# Nanobody variants against the CRISPR protein Cmr5

## The starting design

The starting design is a 125-residue nanobody set against the helices and adjoining loops of Cmr5, a CRISPR type III-B/RAMP module-associated protein from Pseudomonadota. Every structure and binding outcome described here is computed rather than measured.

Target sequence: MRTMDQQRAEYAWEHVRGRCAKDYANLAKSMPAMVMTNGLMPTLAFLEGKGDAHHRRLLSDVLGWLIQRQILESEPDFRDAMEQLRKMSAREYQRATEETLAILKWIRHFADAVKE

Starting nanobody: AVQLQASGGGFVQPGGSLRLSCAASGFVPFIYTTGWFRQAPGKEREFVSAIKRKSGRTYYADSVKGRFTISRDNSKNTVYLQMNSLRAEDTATYYCAAQILLFATVDAEEEYDYWGQGTQVTVSS

Co-folded model of the target and the binder:
Amino acid sequence: MRTMDQQRAEYAWEHVRGRCAKDYANLAKSMPAMVMTNGLMPTLAFLEGKGDAHHRRLLSDVLGWLIQRQILESEPDFRDAMEQLRKMSAREYQRATEETLAILKWIRHFADAVKE
Amino acid sequence: AVQLQASGGGFVQPGGSLRLSCAASGFVPFIYTTGWFRQAPGKEREFVSAIKRKSGRTYYADSVKGRFTISRDNSKNTVYLQMNSLRAEDTATYYCAAQILLFATVDAEEEYDYWGQGTQVTVSS
């Protein structure tokens, strides 16, 4: 049986190992602090607002993990994802934030390890 | 990694039908979209159809709309392409492909992360 942290590592590896530009890796390094300082929703909005390929990719990888964890439902576009997060209880939102930080730990480490 | 196995190709007369299958194995839960592309000799690879894994939303190229139907069976990690009213111009190697990027464009082949080896469809008298 795999632990949850092993599942996070597997997800992060599969999403990073074949496609890791230096810009993505540099962005991923700053993301945990941004989430801790500004909160989850403002950080996701920042990624959407930039619109560059590596911002879009990282946003997709984070939201994709939250979908895998069934914290977000279906395959939302950005607006639907924000609506789901906005409607969450404080406990659910904290869980979403914790899982985001947990997946970013692995994404950051793997991205740094395999960057071009 | 994700492995994709395309099958179900063959020879068929014009007006006939074939059903293609794309079976996925490996890192399957992170697939958001499975798509079909085709390439005839001397031509560029072109988009045929795609289906979203969770919602089941479907997409079709105009040239196949009304004749082809894409579907999925998530319990078998398999996507199907039912091809009806086949024409000579449908002759091609058909490839299935998968996207693991949530916001990828469904008809952009460069945004598909994993590709199967293809299966030949030949429509001839």

Numbering runs sequentially along each chain, without an antibody scheme. In the binder's CDR1, Phe27 lies against target Glu10, Tyr11 and Glu14, Phe30 meets target Tyr11, His15 and Gln68, and Tyr32 hydrogen-bonds to the backbone of target Gly64. CDR2, from Lys52 to Ser55, gathers around target Glu75.

In CDR3, Ile100 meets target His15, while Leu101, Leu102 and Phe103 cover the target helix bearing Ser60 and Leu63. Binder Asp113 forms a salt bridge with target Arg19, and binder Ala1 and Tyr114 hydrogen-bond to target Glu14.

Each variant is made from the working design, the best so far, and compared with it.

## Glu111→Val

With Glu111→Val in CDR3, predicted affinity falls, and the edit is dropped. The glutamate only grazes target Arg19, and the variant cannot be placed reliably. Losing a negative charge near target arginines may matter, but so faint a contact explains little.

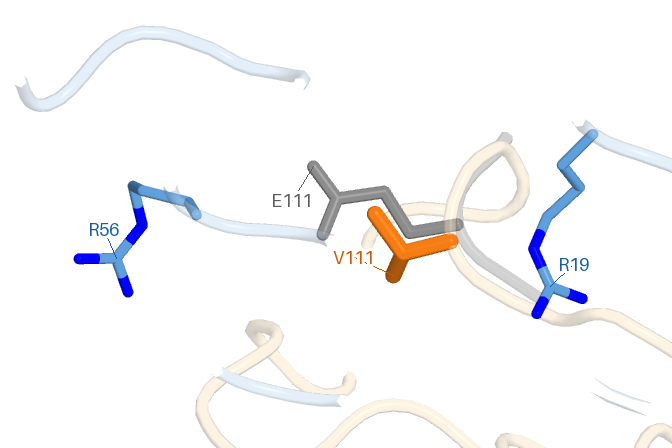
Glu111→Val near target Arg19 and Arg56, with the old side chain gray, the new one orange and target residues blue. These views use one predicted model apiece and draw its polar contacts as dashes; the text goes by what most predictions agree on, which may be fewer bonds.

## Phe103→Val

Phe103→Val in CDR3 makes predicted affinity fall sharply. The phenylalanine rests against target Leu59, Ser60, Leu63 and Asp77, whereas the variant has no dependable binding arrangement. A short, branched valine probably cannot span the surface that the ring covers. Phe103 stays.

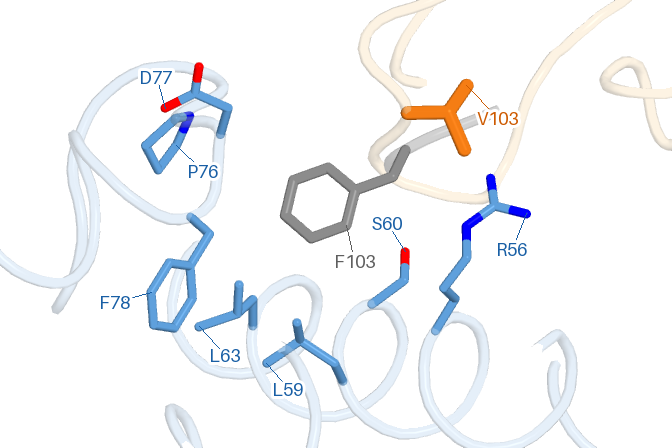
Phe103→Val among target residues including Leu59, Ser60, Leu63 and Asp77.

## Leu102→Tyr

Predicted affinity falls with Leu102→Tyr in CDR3, so leucine remains. It touches target Ser60, Leu63, Ile67 and Glu75, and its backbone hydrogen-bonds to that serine. The variant's placement is uncertain, but a longer, rigid ring with a polar tip may fit this largely nonpolar patch less well.

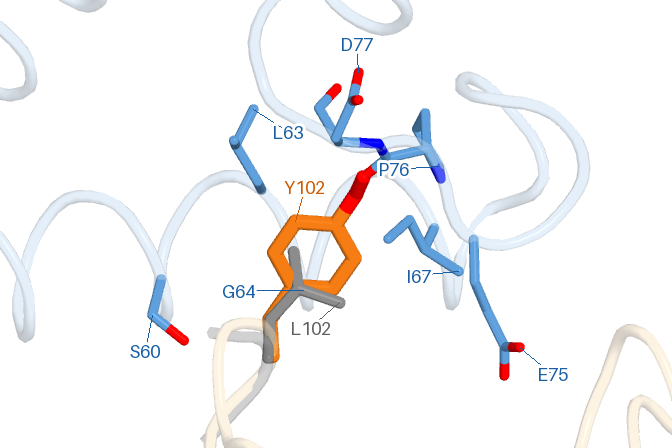
Leu102→Tyr beside target Ser60, Leu63, Ile67 and Glu75.

## Lys52→Asn

The CDR2 edit Lys52→Asn brings a fall in predicted affinity and is set aside. Lysine lies against target Glu75, while the variant yields no trustworthy contacts. Asparagine is shorter and neutral, so it plausibly gives up both reach and attraction to the acidic loop.

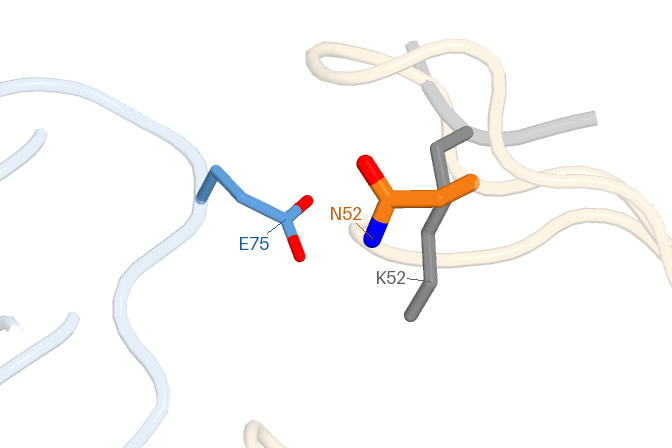
Lys52→Asn next to target Glu75.

## Phe30→Tyr and Glu111→Asp

Pairing Phe30→Tyr in CDR1 with Glu111→Asp in CDR3 leaves predicted affinity about level. Tyr30 keeps the ring's contacts with target Tyr11, His15 and Gln68 and adds packing and a hydrogen bond to target Glu10. Asp111 finds no steady partner.

Binder Tyr32 gains contact with target Glu75, but that glutamate loses its packing with Lys52 and its backbone hydrogen bonds from Lys54 and Ser55 in CDR2. The gains and losses may cancel, and neither edit is kept.

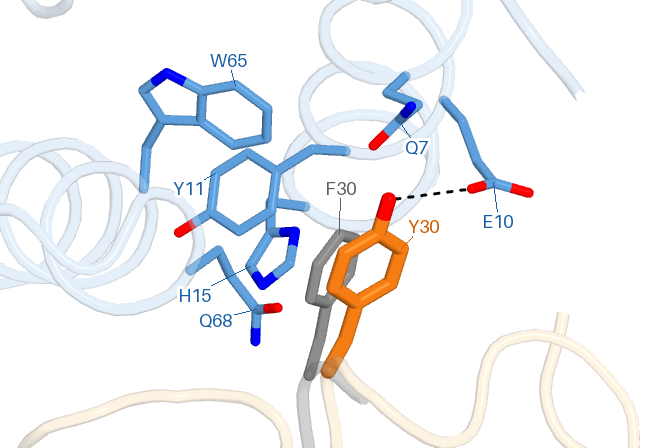
Phe30→Tyr with target Glu10, Tyr11, His15 and Gln68.

## Pro29→Arg

With Pro29→Arg in CDR1, predicted affinity rises, and this variant becomes the working design. Proline only brushes target Gln68. Arginine forms a salt bridge with target Glu10 and a backbone hydrogen bond to target Gln68. It supplies both a positive charge and the backbone NH that proline lacks, and either could help.

Elsewhere, binder Tyr32 meets target Glu75, binder Lys54 shifts from target Ile67 to Ser74, and binder Ser55 loses its backbone bond to target Glu75.

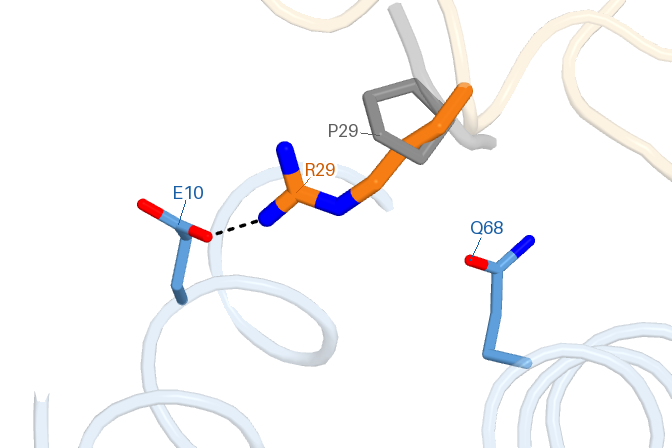
Pro29→Arg alongside target Glu10 and Gln68.

## Ile100→Leu and Leu101→Ile

Under the CDR3 edits Ile100→Leu and Leu101→Ile, predicted affinity falls. Position 100 keeps its packing and backbone hydrogen bond with target His15, and position 101 still meets target Arg57. Binder Glu111 and Asp113 even gain salt bridges to target Arg56 and Arg57, respectively. The contacts do not explain the decline, and both edits are dropped.

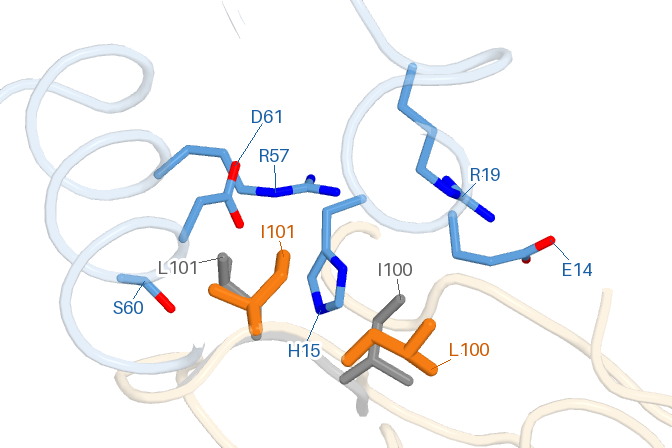
Ile100→Leu and Leu101→Ile near target His15, Arg57 and Ser60.

## Arg53→Lys

Arg53→Lys in CDR2 causes predicted affinity to fall, so arginine stays. Both residues are positive, and both merely skim target Glu75. Binder Phe103 loses a backbone hydrogen bond to target Ser60 that the working design has, which suggests an indirect effect on how CDR3 sits.

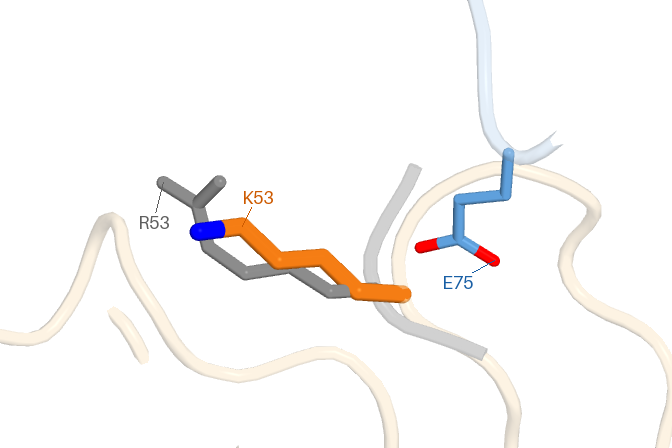
Arg53→Lys beside target Glu75.

## Arg53→Asn and Leu101→Tyr

Predicted affinity hardly moves when Arg53→Asn in CDR2 accompanies Leu101→Tyr in CDR3. Binder Asn53 and Ser55 gain backbone hydrogen bonds to target Glu75, and Tyr101 reaches target Ser60 as well as Arg57. Binder Tyr32 trades target Glu75 for Ile67. The added contacts bring no net benefit, and the working design stands.

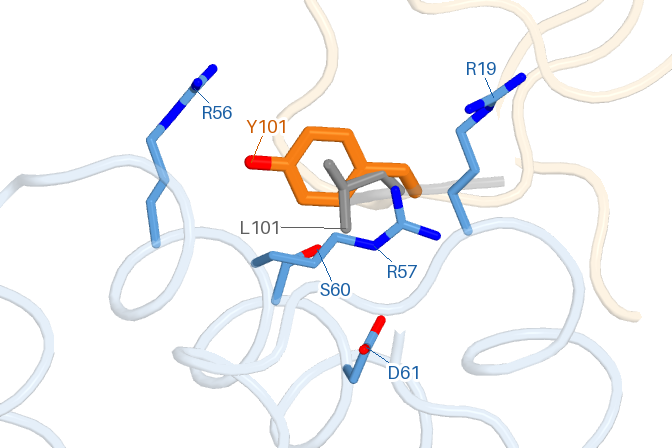
Leu101→Tyr with target Arg56, Arg57, Ser60 and Asp61.

## Leu102→Tyr with Arg29 present

When Leu102→Tyr is made in the design carrying Arg29, predicted affinity again falls. Tyrosine keeps leucine's contacts with target Leu63, Ile67 and Glu75 and exchanges packing against target Ser60 for a backbone hydrogen bond. It also touches target Pro76 and hydrogen-bonds to the target backbone at Pro76 and Asp77.

However, binder Phe30 loses target Gln68, and binder Tyr32 loses target Glu75. Accommodating the larger ring may displace CDR1. Leucine is retained.

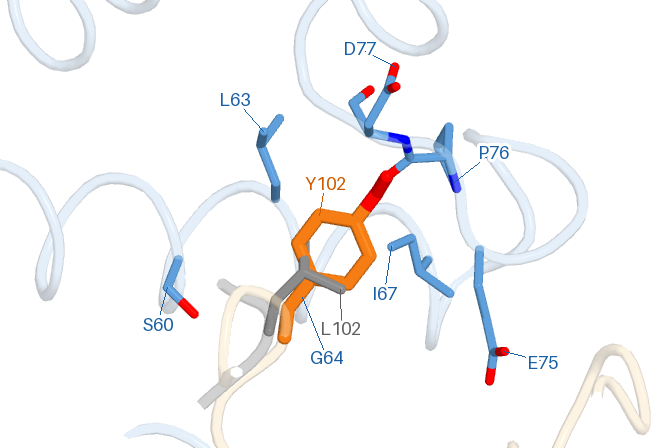
Leu102→Tyr amid target Ser60, Leu63, Ile67, Glu75, Pro76 and Asp77.

## Ser55→Phe and Leu102→Arg

Combining Ser55→Phe in CDR2 with Leu102→Arg in CDR3 produces a steep fall in predicted affinity, and neither is kept. No reliable complex emerges. Arginine would bring charge to leucine's place beside target Leu63 and Ile67, while phenylalanine adds bulk where serine lightly touches target Glu75. Either could be responsible.

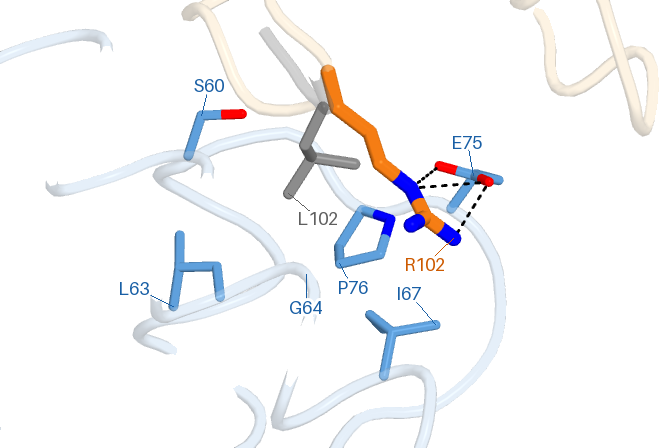
Leu102→Arg near target Ser60, Leu63, Ile67 and Glu75.

## Leu102→Ser

Predicted affinity falls heavily with Leu102→Ser alone, and the edit is discarded. The variant has no convincing position on the target. Small, polar serine probably leaves target Leu63 and Ile67 poorly covered. Together with the tyrosine results, this suggests a need for a medium-sized hydrophobic side chain.

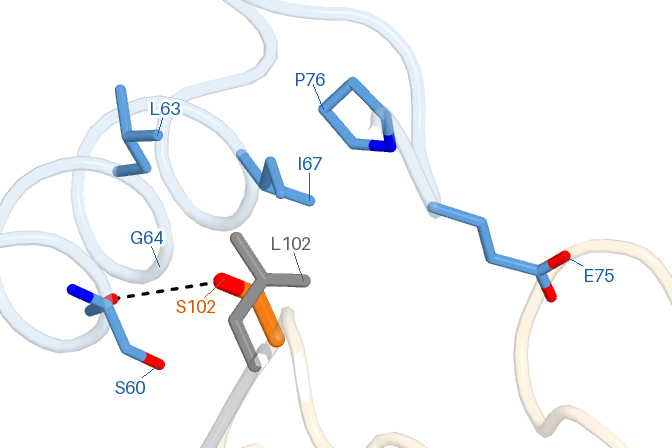
Leu102→Ser with target Leu63, Gly64, Ile67 and Glu75.

## Phe30→Lys and Ser55→Tyr

With Phe30→Lys in CDR1 and Ser55→Tyr in CDR2, predicted affinity falls far below that of the working design, which is retained. The variant's binding geometry is unresolved. Lysine removes a ring that covers target Tyr11, Glu14, His15 and Gln68, and tyrosine may crowd target Glu75, which serine only brushes. Their effects cannot be separated.

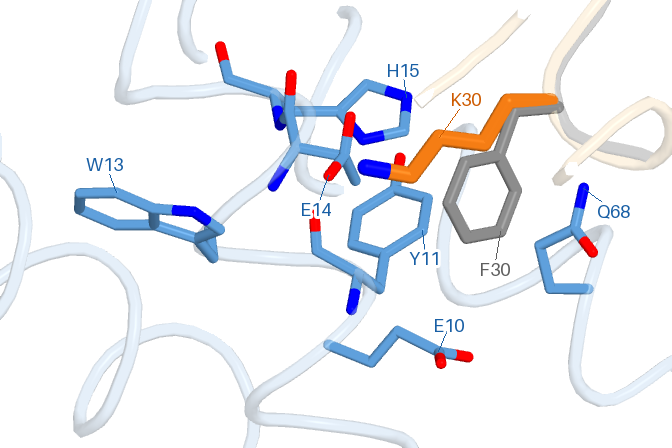
Phe30→Lys, with the variant laid onto the earlier design's pose, near target Tyr11, Glu14, His15 and Gln68.

## Tyr32→Phe

Tyr32→Phe in CDR1 makes predicted affinity rise sharply, and it joins Arg29 in the working design. Tyrosine hydrogen-bonds to the backbone of target Gly64 and touches target Glu75. Without the hydroxyl, the ring settles against target Gly64 and Ile67.

A buried hydroxyl must shed water, and its hydrogen bond may not repay that cost on this nonpolar stretch of helix. Other contacts appear too: binder Phe30 reaches target Glu10, binder Lys54 regains target Ile67, and binder Arg53 makes a backbone hydrogen bond to target Glu75.

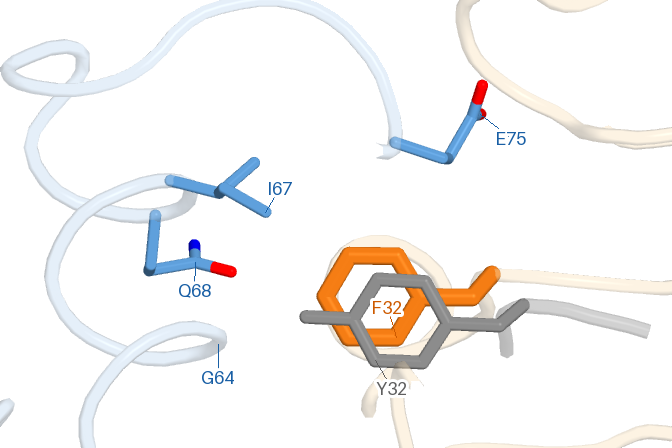
Tyr32→Phe beside target Gly64, Ile67, Gln68 and Glu75.

## Ser55→Asn

A large fall in predicted affinity follows Ser55→Asn in CDR2, so serine stays. In the current working design, it hydrogen-bonds to target Glu75 through both backbone and side chain. Asparagine only skims target Ser74 and Glu75, and binder Arg53 loses its backbone bond to that glutamate. The larger amide probably cannot match the close fit of serine's hydroxyl.

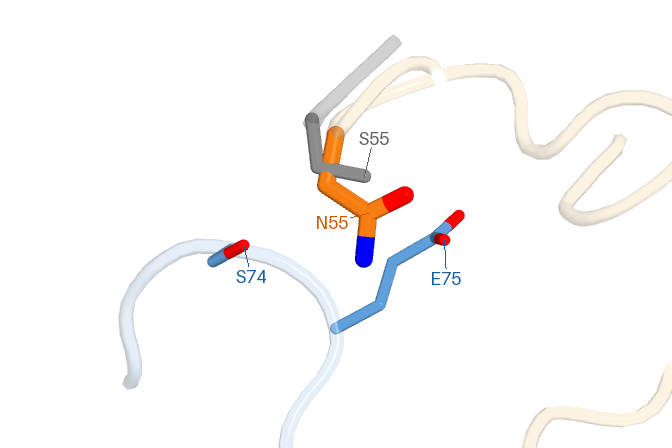
Ser55→Asn next to target Ser74 and Glu75.

## Phe27→His and Arg29→Gln

Predicted affinity rises with the CDR1 pair Phe27→His and Arg29→Gln, and both enter the working design. His27 keeps phenylalanine's contact with target Glu14 but gives up target Glu10. Arg29 by this stage has no salt bridge and only grazes target Gln7, Glu10 and Gln68, whereas Gln29 rests against that last glutamine. This closer fit may help, though neither edit can be credited alone.

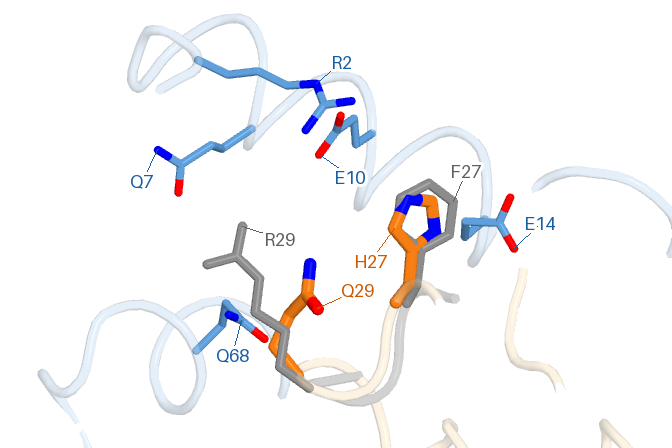
Phe27→His and Arg29→Gln with target Gln7, Glu10, Glu14 and Gln68.

## His27→Phe and Lys54→Phe

His27→Phe in CDR1 and Lys54→Phe in CDR2 leave predicted affinity essentially unchanged, and neither is adopted. Phe27 regains target Glu10. Phe54 preserves lysine's contacts with target Ile67 and Ser74 and its backbone bond to target Glu75, adding packing there. Binder Leu102 gains target Gly64, while binder Phe103 loses target Asp77. Position 54 may not need a charge, although the edits could offset each other.

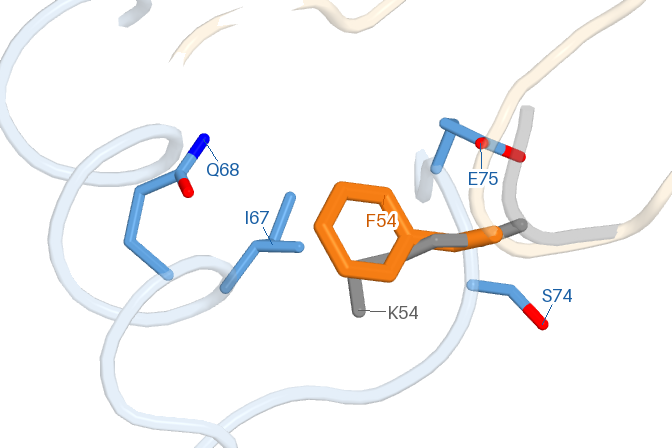
Lys54→Phe near target Ile67, Gln68, Ser74 and Glu75.

## The final design

The best design carries Phe27→His, Pro29→Gln and Tyr32→Phe relative to the start. Its predicted affinity is far higher, and its interface is modelled with confidence.

Final nanobody: AVQLQASGGGFVQPGGSLRLSCAASGHVQFIFTTGWFRQAPGKEREFVSAIKRKSGRTYYADSVKGRFTISRDNSKNTVYLQMNSLRAEDTATYYCAAQILLFATVDAEEEYDYWGQGTQVTVSS

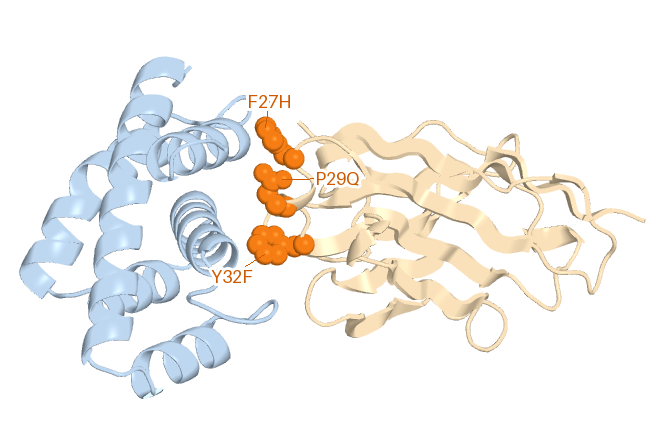
The whole final complex, with the target pale blue, the binder pale orange and side chains that differ from the start as orange spheres.

## What Cmr5 wants from a binder

The predictions favor hydrophobic cover along the target helix from Leu59 to Ile67: a large ring at binder position 103, leucine at 102, and phenylalanine over tyrosine at 32. Around target Glu75, they favor binder Lys52, Arg53 and a small Ser55, with the CDR2 backbone supplying hydrogen bonds.

Binder Phe30 covers target Tyr11 and His15, and tyrosine appears tolerated there in a paired edit. Binder His27 and Gln29 are favored together. Binder Ala1, Asp113 and Tyr114 keep their polar contacts, but their importance is untested.

The predictions argue against shrinking binder positions 102 or 103, placing tyrosine at 102, lengthening Ser55, swapping the isomers at 100 and 101 together, or replacing Glu111 with valine. Positive charges at 30 and 102 are also suspect, although each appears only alongside a bulky residue at 55. On this surface, a close nonpolar fit seems to count for more than an extra hydrogen bond or salt bridge.